User: The target is a secreted response regulator receiver from Salinibacter, possibly one domain of a larger protein: MFMLSASSSSTSASSASLLLVDDDPVMQSFVSRLLAPDYDVAVVGEAEAALERLRRHRPDAILLDLNLPETDGHALLEQLQSSDGLDEIPVMVLSGRDGSDERVTSLRLGAQDHLNKPFNPEELQERLSLLL

The starting design is a 93-residue minibinder: SKEIEKRQDKKVEELKEKIRKKLIERGEEKKIHQMLLLIEAHVDFLRNQKFKSIEEAREEGLKRIENFKGFLGSSKDLMKEAFEELLKIIFEN

In silico complex, binder last:
Amino acid sequence: MFMLSASSSSTSASSASLLLVDDDPVMQSFVSRLLAPDYDVAVVGEAEAALERLRRHRPDAILLDLNLPETDGHALLEQLQSSDGLDEIPVMVLSGRDGSDERVTSLRLGAQDHLNKPFNPEELQERLSLLL
Amino acid sequence: SKEIEKRQDKKVEELKEKIRKKLIERGEEKKIHQMLLLIEAHVDFLRNQKFKSIEEAREEGLKRIENFKGFLGSSKDLMKEAFEELLKIIFEN
Repeated sequence: MFMLSASSSSTSASSASLLLVDDDPVMQSFVSRLLAPDYDVAVVGEAEAALERLRRHRPDAILLDLNLPETDGHALLEQLQSSDGLDEIPVMVLSGRDGSDERVTSLRLGAQDHLNKPFNPEELQERLSLLL
Repeated sequence: SKEIEKRQDKKVEELKEKIRKKLIERGEEKKIHQMLLLIEAHVDFLRNQKFKSIEEAREEGLKRIENFKGFLGSSKDLMKEAFEELLKIIFEN
């Protein structure tokens, strides 16, 4: 066994940046605290705030909850995929709906991965490392 | 105030230690880190949201615990117990 990774040997000066789009304040705080040792996590609670932030800062990945206030998270995903410069940012969808239909829909709309809520925090971390 | 939050923080740390011990007693050591993070997230929730009453805070917090039921499994009741203690810590000063 010789595949020993040194990927965690990044300098203390930079980390991959993430944008979490989720309106649940407990989820916002939990995910931020869970991922903060390894990532720079920004949080917004709605689609318009996500788009405003994306104009100023391009993250390395987006964690997108489909259940957002006032807008369909699928609509935001479609808008990201149709926007030049934003369509290259990998998106992991977090969904409160189970079932293959929701996963298939998210992947057809351009998401790179889909994770059901309630999720295992270790699975989130593993899938995120593969996305980046 | 900062003095109120310092006293609350001490009680939260005591609660976290109580929960850690209970998880060890249940053979659920692997859940400790994430459970303690979830407790901290609920402290943030209670401090940063505006509630009409303690009863509203309880309802909203319990609802959000359900988002973690897959991870919590048999420990969901323990998280609910911890959350009831958080309500006392945050709102009974």

How does it sit?

Reply: The binder's second helix lies across the target's Pro25, Val26, Ser29, Phe30, Arg33 and Leu34. Its third helix meets the target's Asp24, Val26, Met27 and Phe30, and both helices reach target Pro121. None of these binders has been made or tested, so every structure and binding effect here is computed.

User: Binder Ala41 touches target Ser29 and Phe30, binder His42 touches target Val26, and binder Gln49 touches target Pro25. Is the A41R, H42R, Q49I variant predicted to bind worse?

Reply: Yes, much worse, and no reliable bound arrangement emerges. Arginine may be too large for the space alanine fills, but these changes cannot be judged separately.

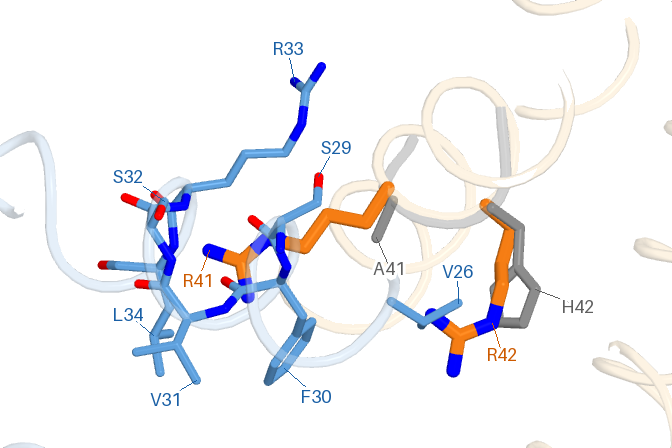
A41R and H42R, overlaid on the earlier pose near target Val26, Ser29 and Phe30, with old side chains gray, new ones orange and target residues blue. Dashes in these pictures mark polar contacts in a single prediction; some don't hold up in repeat predictions, and the text doesn't count them.

User: Say we engineer L37R, Q49Y and F68L into the starting design. Binder Leu37 meets target Phe30, Arg33 and Leu34, Gln49 meets target Pro25, and Phe68 meets target Val26, Met27 and Phe30. Predicted gain, loss or no real change?

Reply: A large loss, with the binder's placement left uncertain. One plausible cause is the positive charge at 37, beside the target's Arg33 and its hydrophobic neighbors.

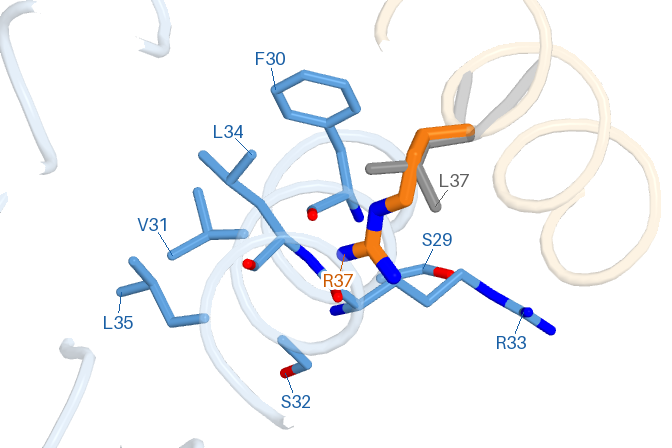
L37R, overlaid on the earlier pose near target Phe30, Arg33 and Leu34.

User: Binder Leu38 rests against target Phe30, and binder Glu40 against target Arg33. Binder Asp44 hydrogen-bonds to target Ser29 and forms a salt bridge with that arginine. After L38Q, E40D and D44G, is modelled binding more or less avid?

Reply: Far less avid, it seems, with no dependable pose. Glutamine makes a hydrophobic contact polar, while glycine removes a charged side chain and tends to loosen helices. Either could contribute.

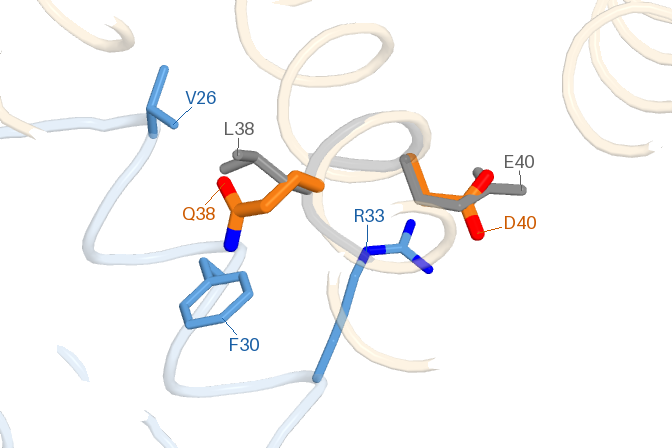
L38Q and E40D, overlaid on the earlier pose near target Phe30 and Arg33.

User: Binder Gln34 touches target Pro121. Can I order Q34H without expecting to lose binding?

Reply: Yes, binding is predicted to improve. The histidine keeps target Pro121 and also reaches target Glu122. Its flat, polar ring probably suits a proline with an acidic neighbor. Q34H is carried forward in the best design so far.

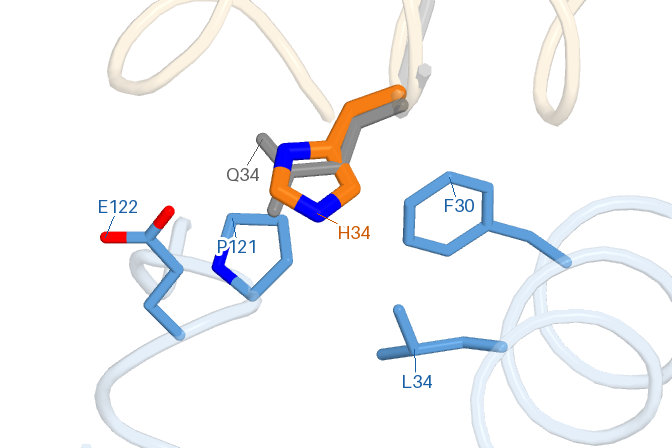
Q34H beside target Pro121 and Glu122.

User: Binder Gly70 only grazes target Pro118. Is adding G70I predicted to make binding worse?

Reply: No, it comes out about equal to the best design so far. Isoleucine makes fuller contact with the proline, but that apparently adds little, so the change is not adopted here.

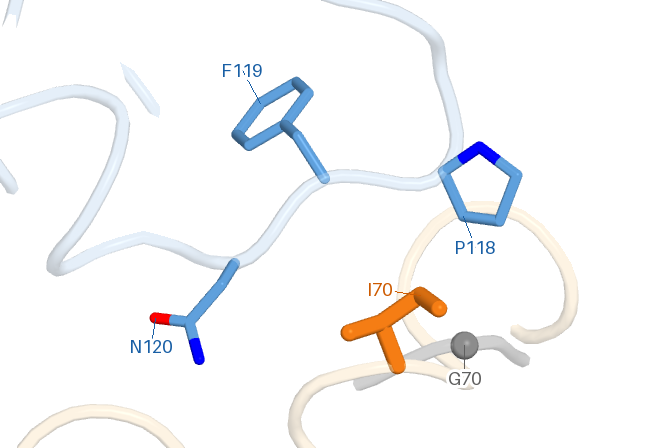
G70I near target Pro118 and Phe119.

User: Say we put in D44V, replacing the binder aspartate that bonds to target Ser29 and Arg33. Predicted gain, loss or no real change?

Reply: A large loss. Valine hardly reaches either residue, and it can form neither the hydrogen bond nor the salt bridge. As the only change, it suggests that those polar links matter a great deal.

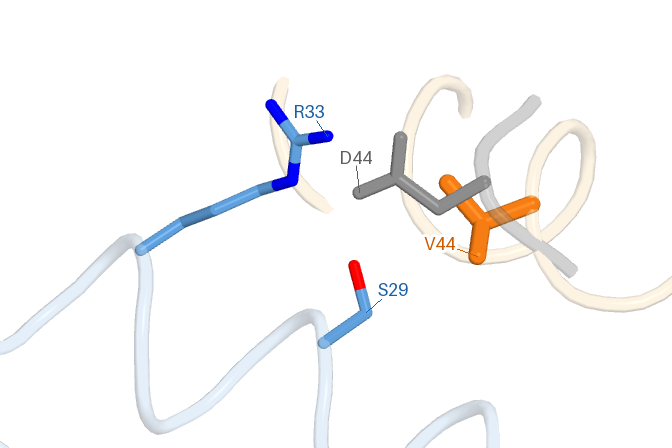
D44V facing target Ser29 and Arg33.

User: Binder Ala41 sits against target Ser29 and Phe30, and binder Phe45 against target Pro25 and Val26. Binder Arg64 touches target Val26 and forms a salt bridge with target Asp24. Do A41T, F45Q and R64M make predicted binding more or less avid?

Reply: Much less avid, and the complex is no longer modelled with confidence. Crowding at 41, the missing ring at 45 and the missing charge at 64 are all possible causes.

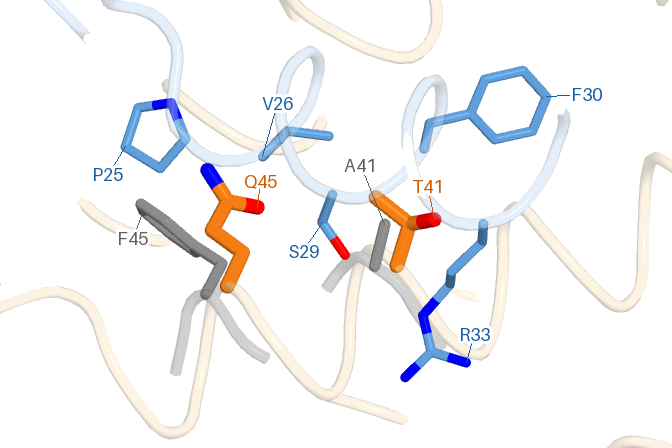
A41T and F45Q near target Pro25, Val26, Ser29 and Phe30.

User: Can I order A41F, R64Q and F68L without expecting a loss? They replace the binder's alanine by target Ser29 and Phe30, its arginine by target Asp24, and its phenylalanine by target Val26, Met27 and Phe30.

Reply: No, predicted binding drops sharply, with no convincing pose. Each larger residue at 41 has come with a steep loss, which hints at a tight space, though other changes always accompany it.

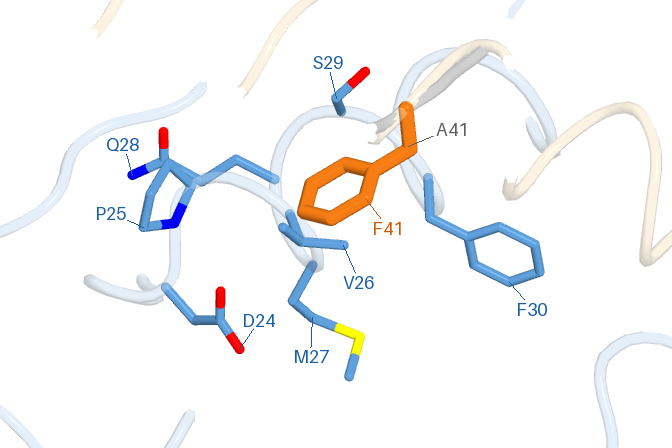
A41F, overlaid on the earlier pose near target Val26, Ser29 and Phe30.

User: In the best design so far, binder Glu40 forms a salt bridge with target Arg33. Is the E40R variant expected to bind worse?

Reply: Yes, far worse, and the binder cannot be placed reliably. Reversing the charge probably turns attraction to the target's arginine into repulsion.

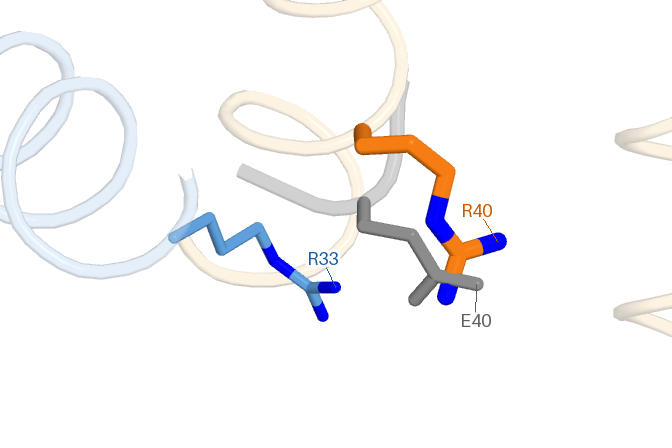
E40R beside target Arg33.

User: Say we give that same partner of target Arg33 the change E40D. Predicted gain, loss or no real change?

Reply: No real change. Aspartate keeps the contact and the salt bridge, so charge seems to matter more than length here. This also points to L38Q or D44G as the likelier trouble in the earlier design containing E40D. Glu40 stays.

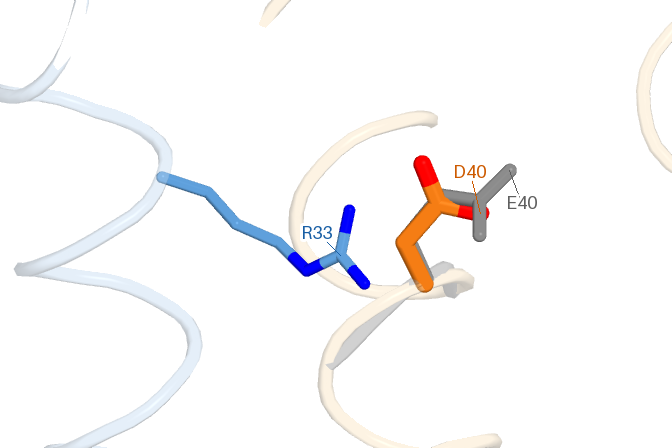
E40D beside target Arg33.

User: Binder Gln8, in the first helix, has no lasting contact with the target. After Q8N, is modelled binding more or less avid?

Reply: Apparently neither. Asparagine makes no lasting contact either, and a similar side chain away from the interface would be expected to do little. Gln8 stays.

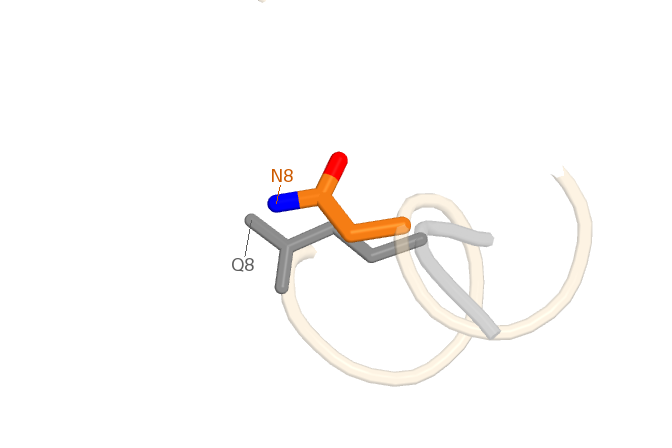
Q8N, with no target residue close enough to be drawn.

User: Binder Leu37 meets target Phe30, Arg33 and Leu34, Asp44 bonds to target Ser29 and Arg33, and Phe68 meets target Val26, Met27 and Phe30. Can I order L37I, D44E and F68W without expecting a loss?

Reply: No, predicted binding falls steeply. The new residues keep the same partners, although Glu44 fits less snugly against target Ser29. Elsewhere, binder Gln49 loses target Pro25, binder Arg64 loses its close fit against target Asp24, and binder Asn67 loses its hydrogen bond to that aspartate. The altered shapes may shift the binder, so even conservative changes can be costly together.

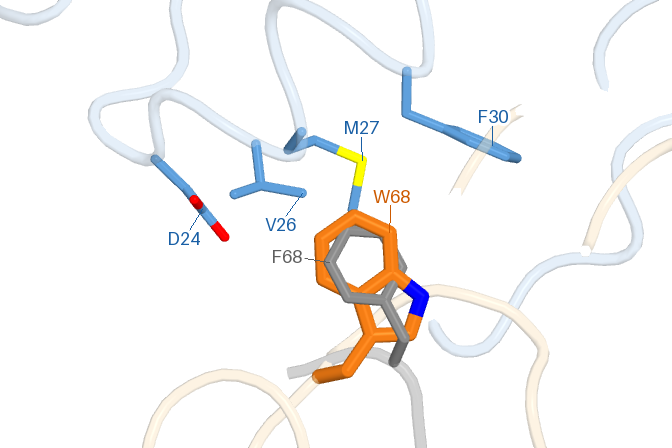
F68W near target Val26, Met27 and Phe30, with the old binder overlaid on the new pose.

User: Binder Glu40 pairs with target Arg33, while binder Arg64 and Asn67 form a salt bridge and a hydrogen bond, respectively, with target Asp24. Is the E40Q, R64F, N67I variant predicted to bind worse?

Reply: Yes, much worse. Gln40 still touches target Arg33, Phe64 spreads over target Asp24, Val26, Met27 and Phe30, and Ile67 meets target Lys117. But all those polar links are gone, and binder Phe68 loses target Val26. Extra hydrophobic contact seems unable to make up for unpaired target charges.

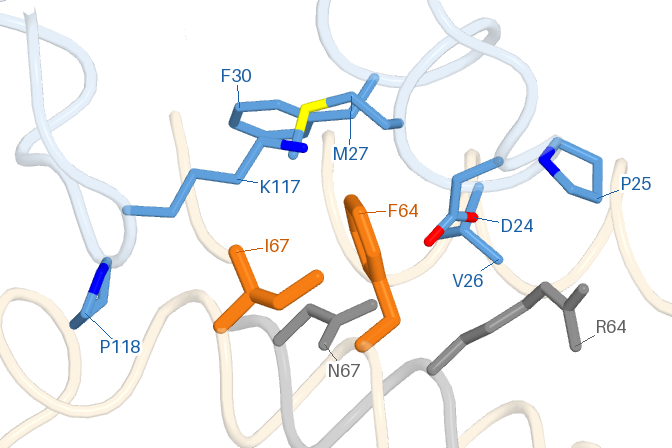
R64F and N67I near target Asp24, Val26, Met27, Phe30 and Lys117.

User: Binder Phe71 lies against target Pro121. Say we engineer in F71L. Predicted gain, loss or no real change?

Reply: No real change. Leucine keeps the proline and also touches target Phe30, so an aromatic ring seems unnecessary here. The best design so far is unchanged.

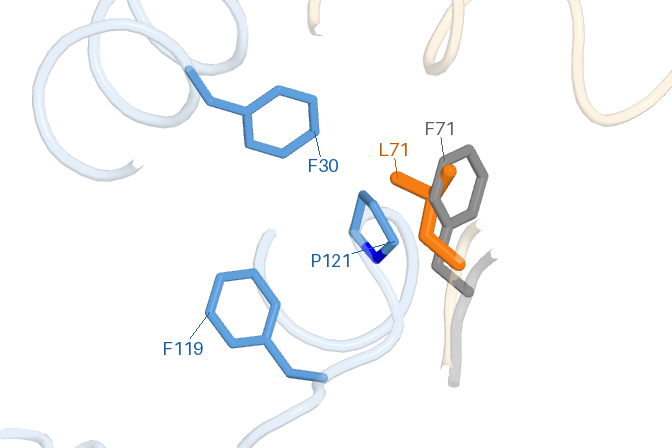
F71L near target Phe30 and Pro121.

User: Binder Gln49 touches target Pro25, Phe68 covers target Val26, Met27 and Phe30, and Phe71 touches target Pro121. After Q49F, F68A and F71G, is modelled binding more or less avid?

Reply: Far less avid, it seems. Phe49 keeps target Pro25, but Ala68 has no stable contact and Gly71 only brushes target Pro118. Binder Asn67 also loses its hydrogen bond to target Asp24. Binder His33 gains one to target Glu122, and binder His34 reaches target Phe30, but these probably cannot replace the hydrophobic bulk removed.

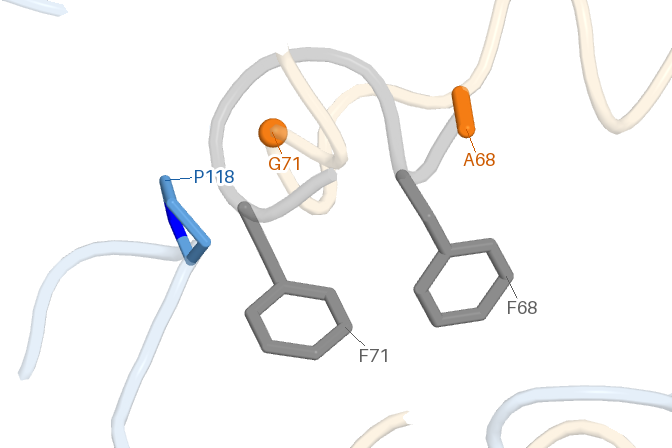
F68A and F71G near target Pro118, with the old binder overlaid on the new pose.

User: Binder Leu38 rests against target Phe30. Can I order L38K without expecting a loss?

Reply: No, predicted binding drops heavily, leaving no trustworthy pose. This position probably needs a nonpolar side chain against the target's ring, which would also fit the loss in the design containing L38Q.

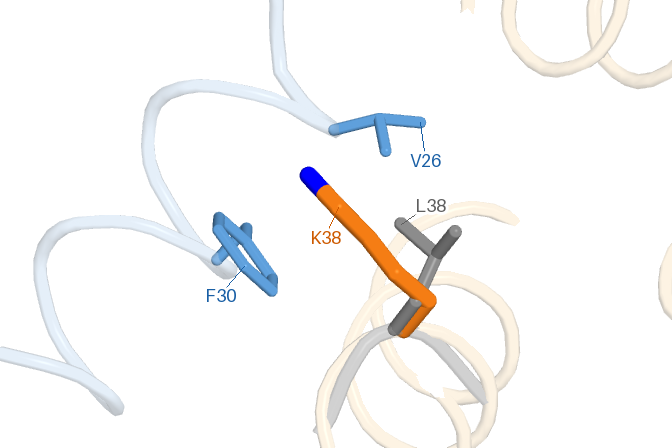
L38K, overlaid on the earlier pose near target Val26 and Phe30.

User: Binder Ile65 has no steady target contact, Gly70 grazes target Pro118, and Phe71 touches target Pro121. Is the I65M, G70I, F71M variant predicted to bind worse?

Reply: No, better, and all three changes are kept. Met65 still makes no steady contact, Ile70 settles against target Pro118, and Met71 touches target Phe30 and Pro121. Binder Arg64 also gains target Pro25. Flexible methionine may improve the fit, but no single change earns the credit. G70I alone made little difference, as did F71L with the same partners as Met71, so the contacts do not fully explain the gain.

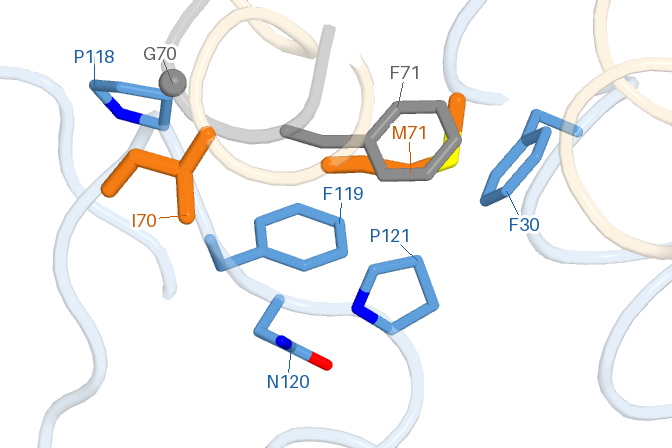
F71M and G70I near target Phe30, Pro118 and Pro121.

User: Which design is best overall, and what does this target want?

Reply: The best carries Q34H, I65M, G70I and F71M. It has a confidently modelled interface and is predicted to bind far better than the starting design: SKEIEKRQDKKVEELKEKIRKKLIERGEEKKIHHMLLLIEAHVDFLRNQKFKSIEEAREEGLKRMENFKIMLGSSKDLMKEAFEELLKIIFEN

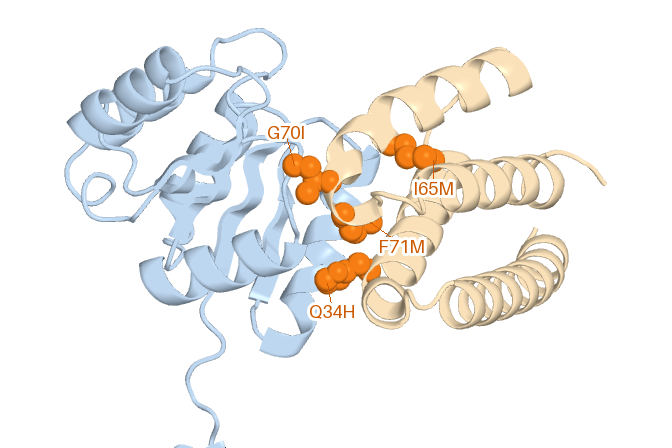
The whole final complex, with the target pale blue, the binder pale orange and side chains that differ from the start as orange spheres.

The predictions favor a hydrophobic center around target Val26 and Phe30, flanked by polar partners. Single changes give the clearest evidence, supporting binder Leu38 against target Phe30, Asp44 bonding to target Ser29 and Arg33, either acidic residue at binder position 40, and His34 beside target Pro121 and Glu122.

Grouped changes suggest, less firmly, keeping the binder's Ala41 small, its Leu37, Phe45 and Phe68 hydrophobic and close-fitting, and its Arg64 and Asn67 paired with target Asp24. Near target Pro118 and Pro121, binder positions 70 and 71 allow some variety, with Ile70 and Met71 favored in combination with Met65.

The predictions argue against positive charge facing target Arg33, lysine at binder position 38, stripping the large side chains from binder positions 68 and 71 together, and trading the polar links for hydrophobic contact.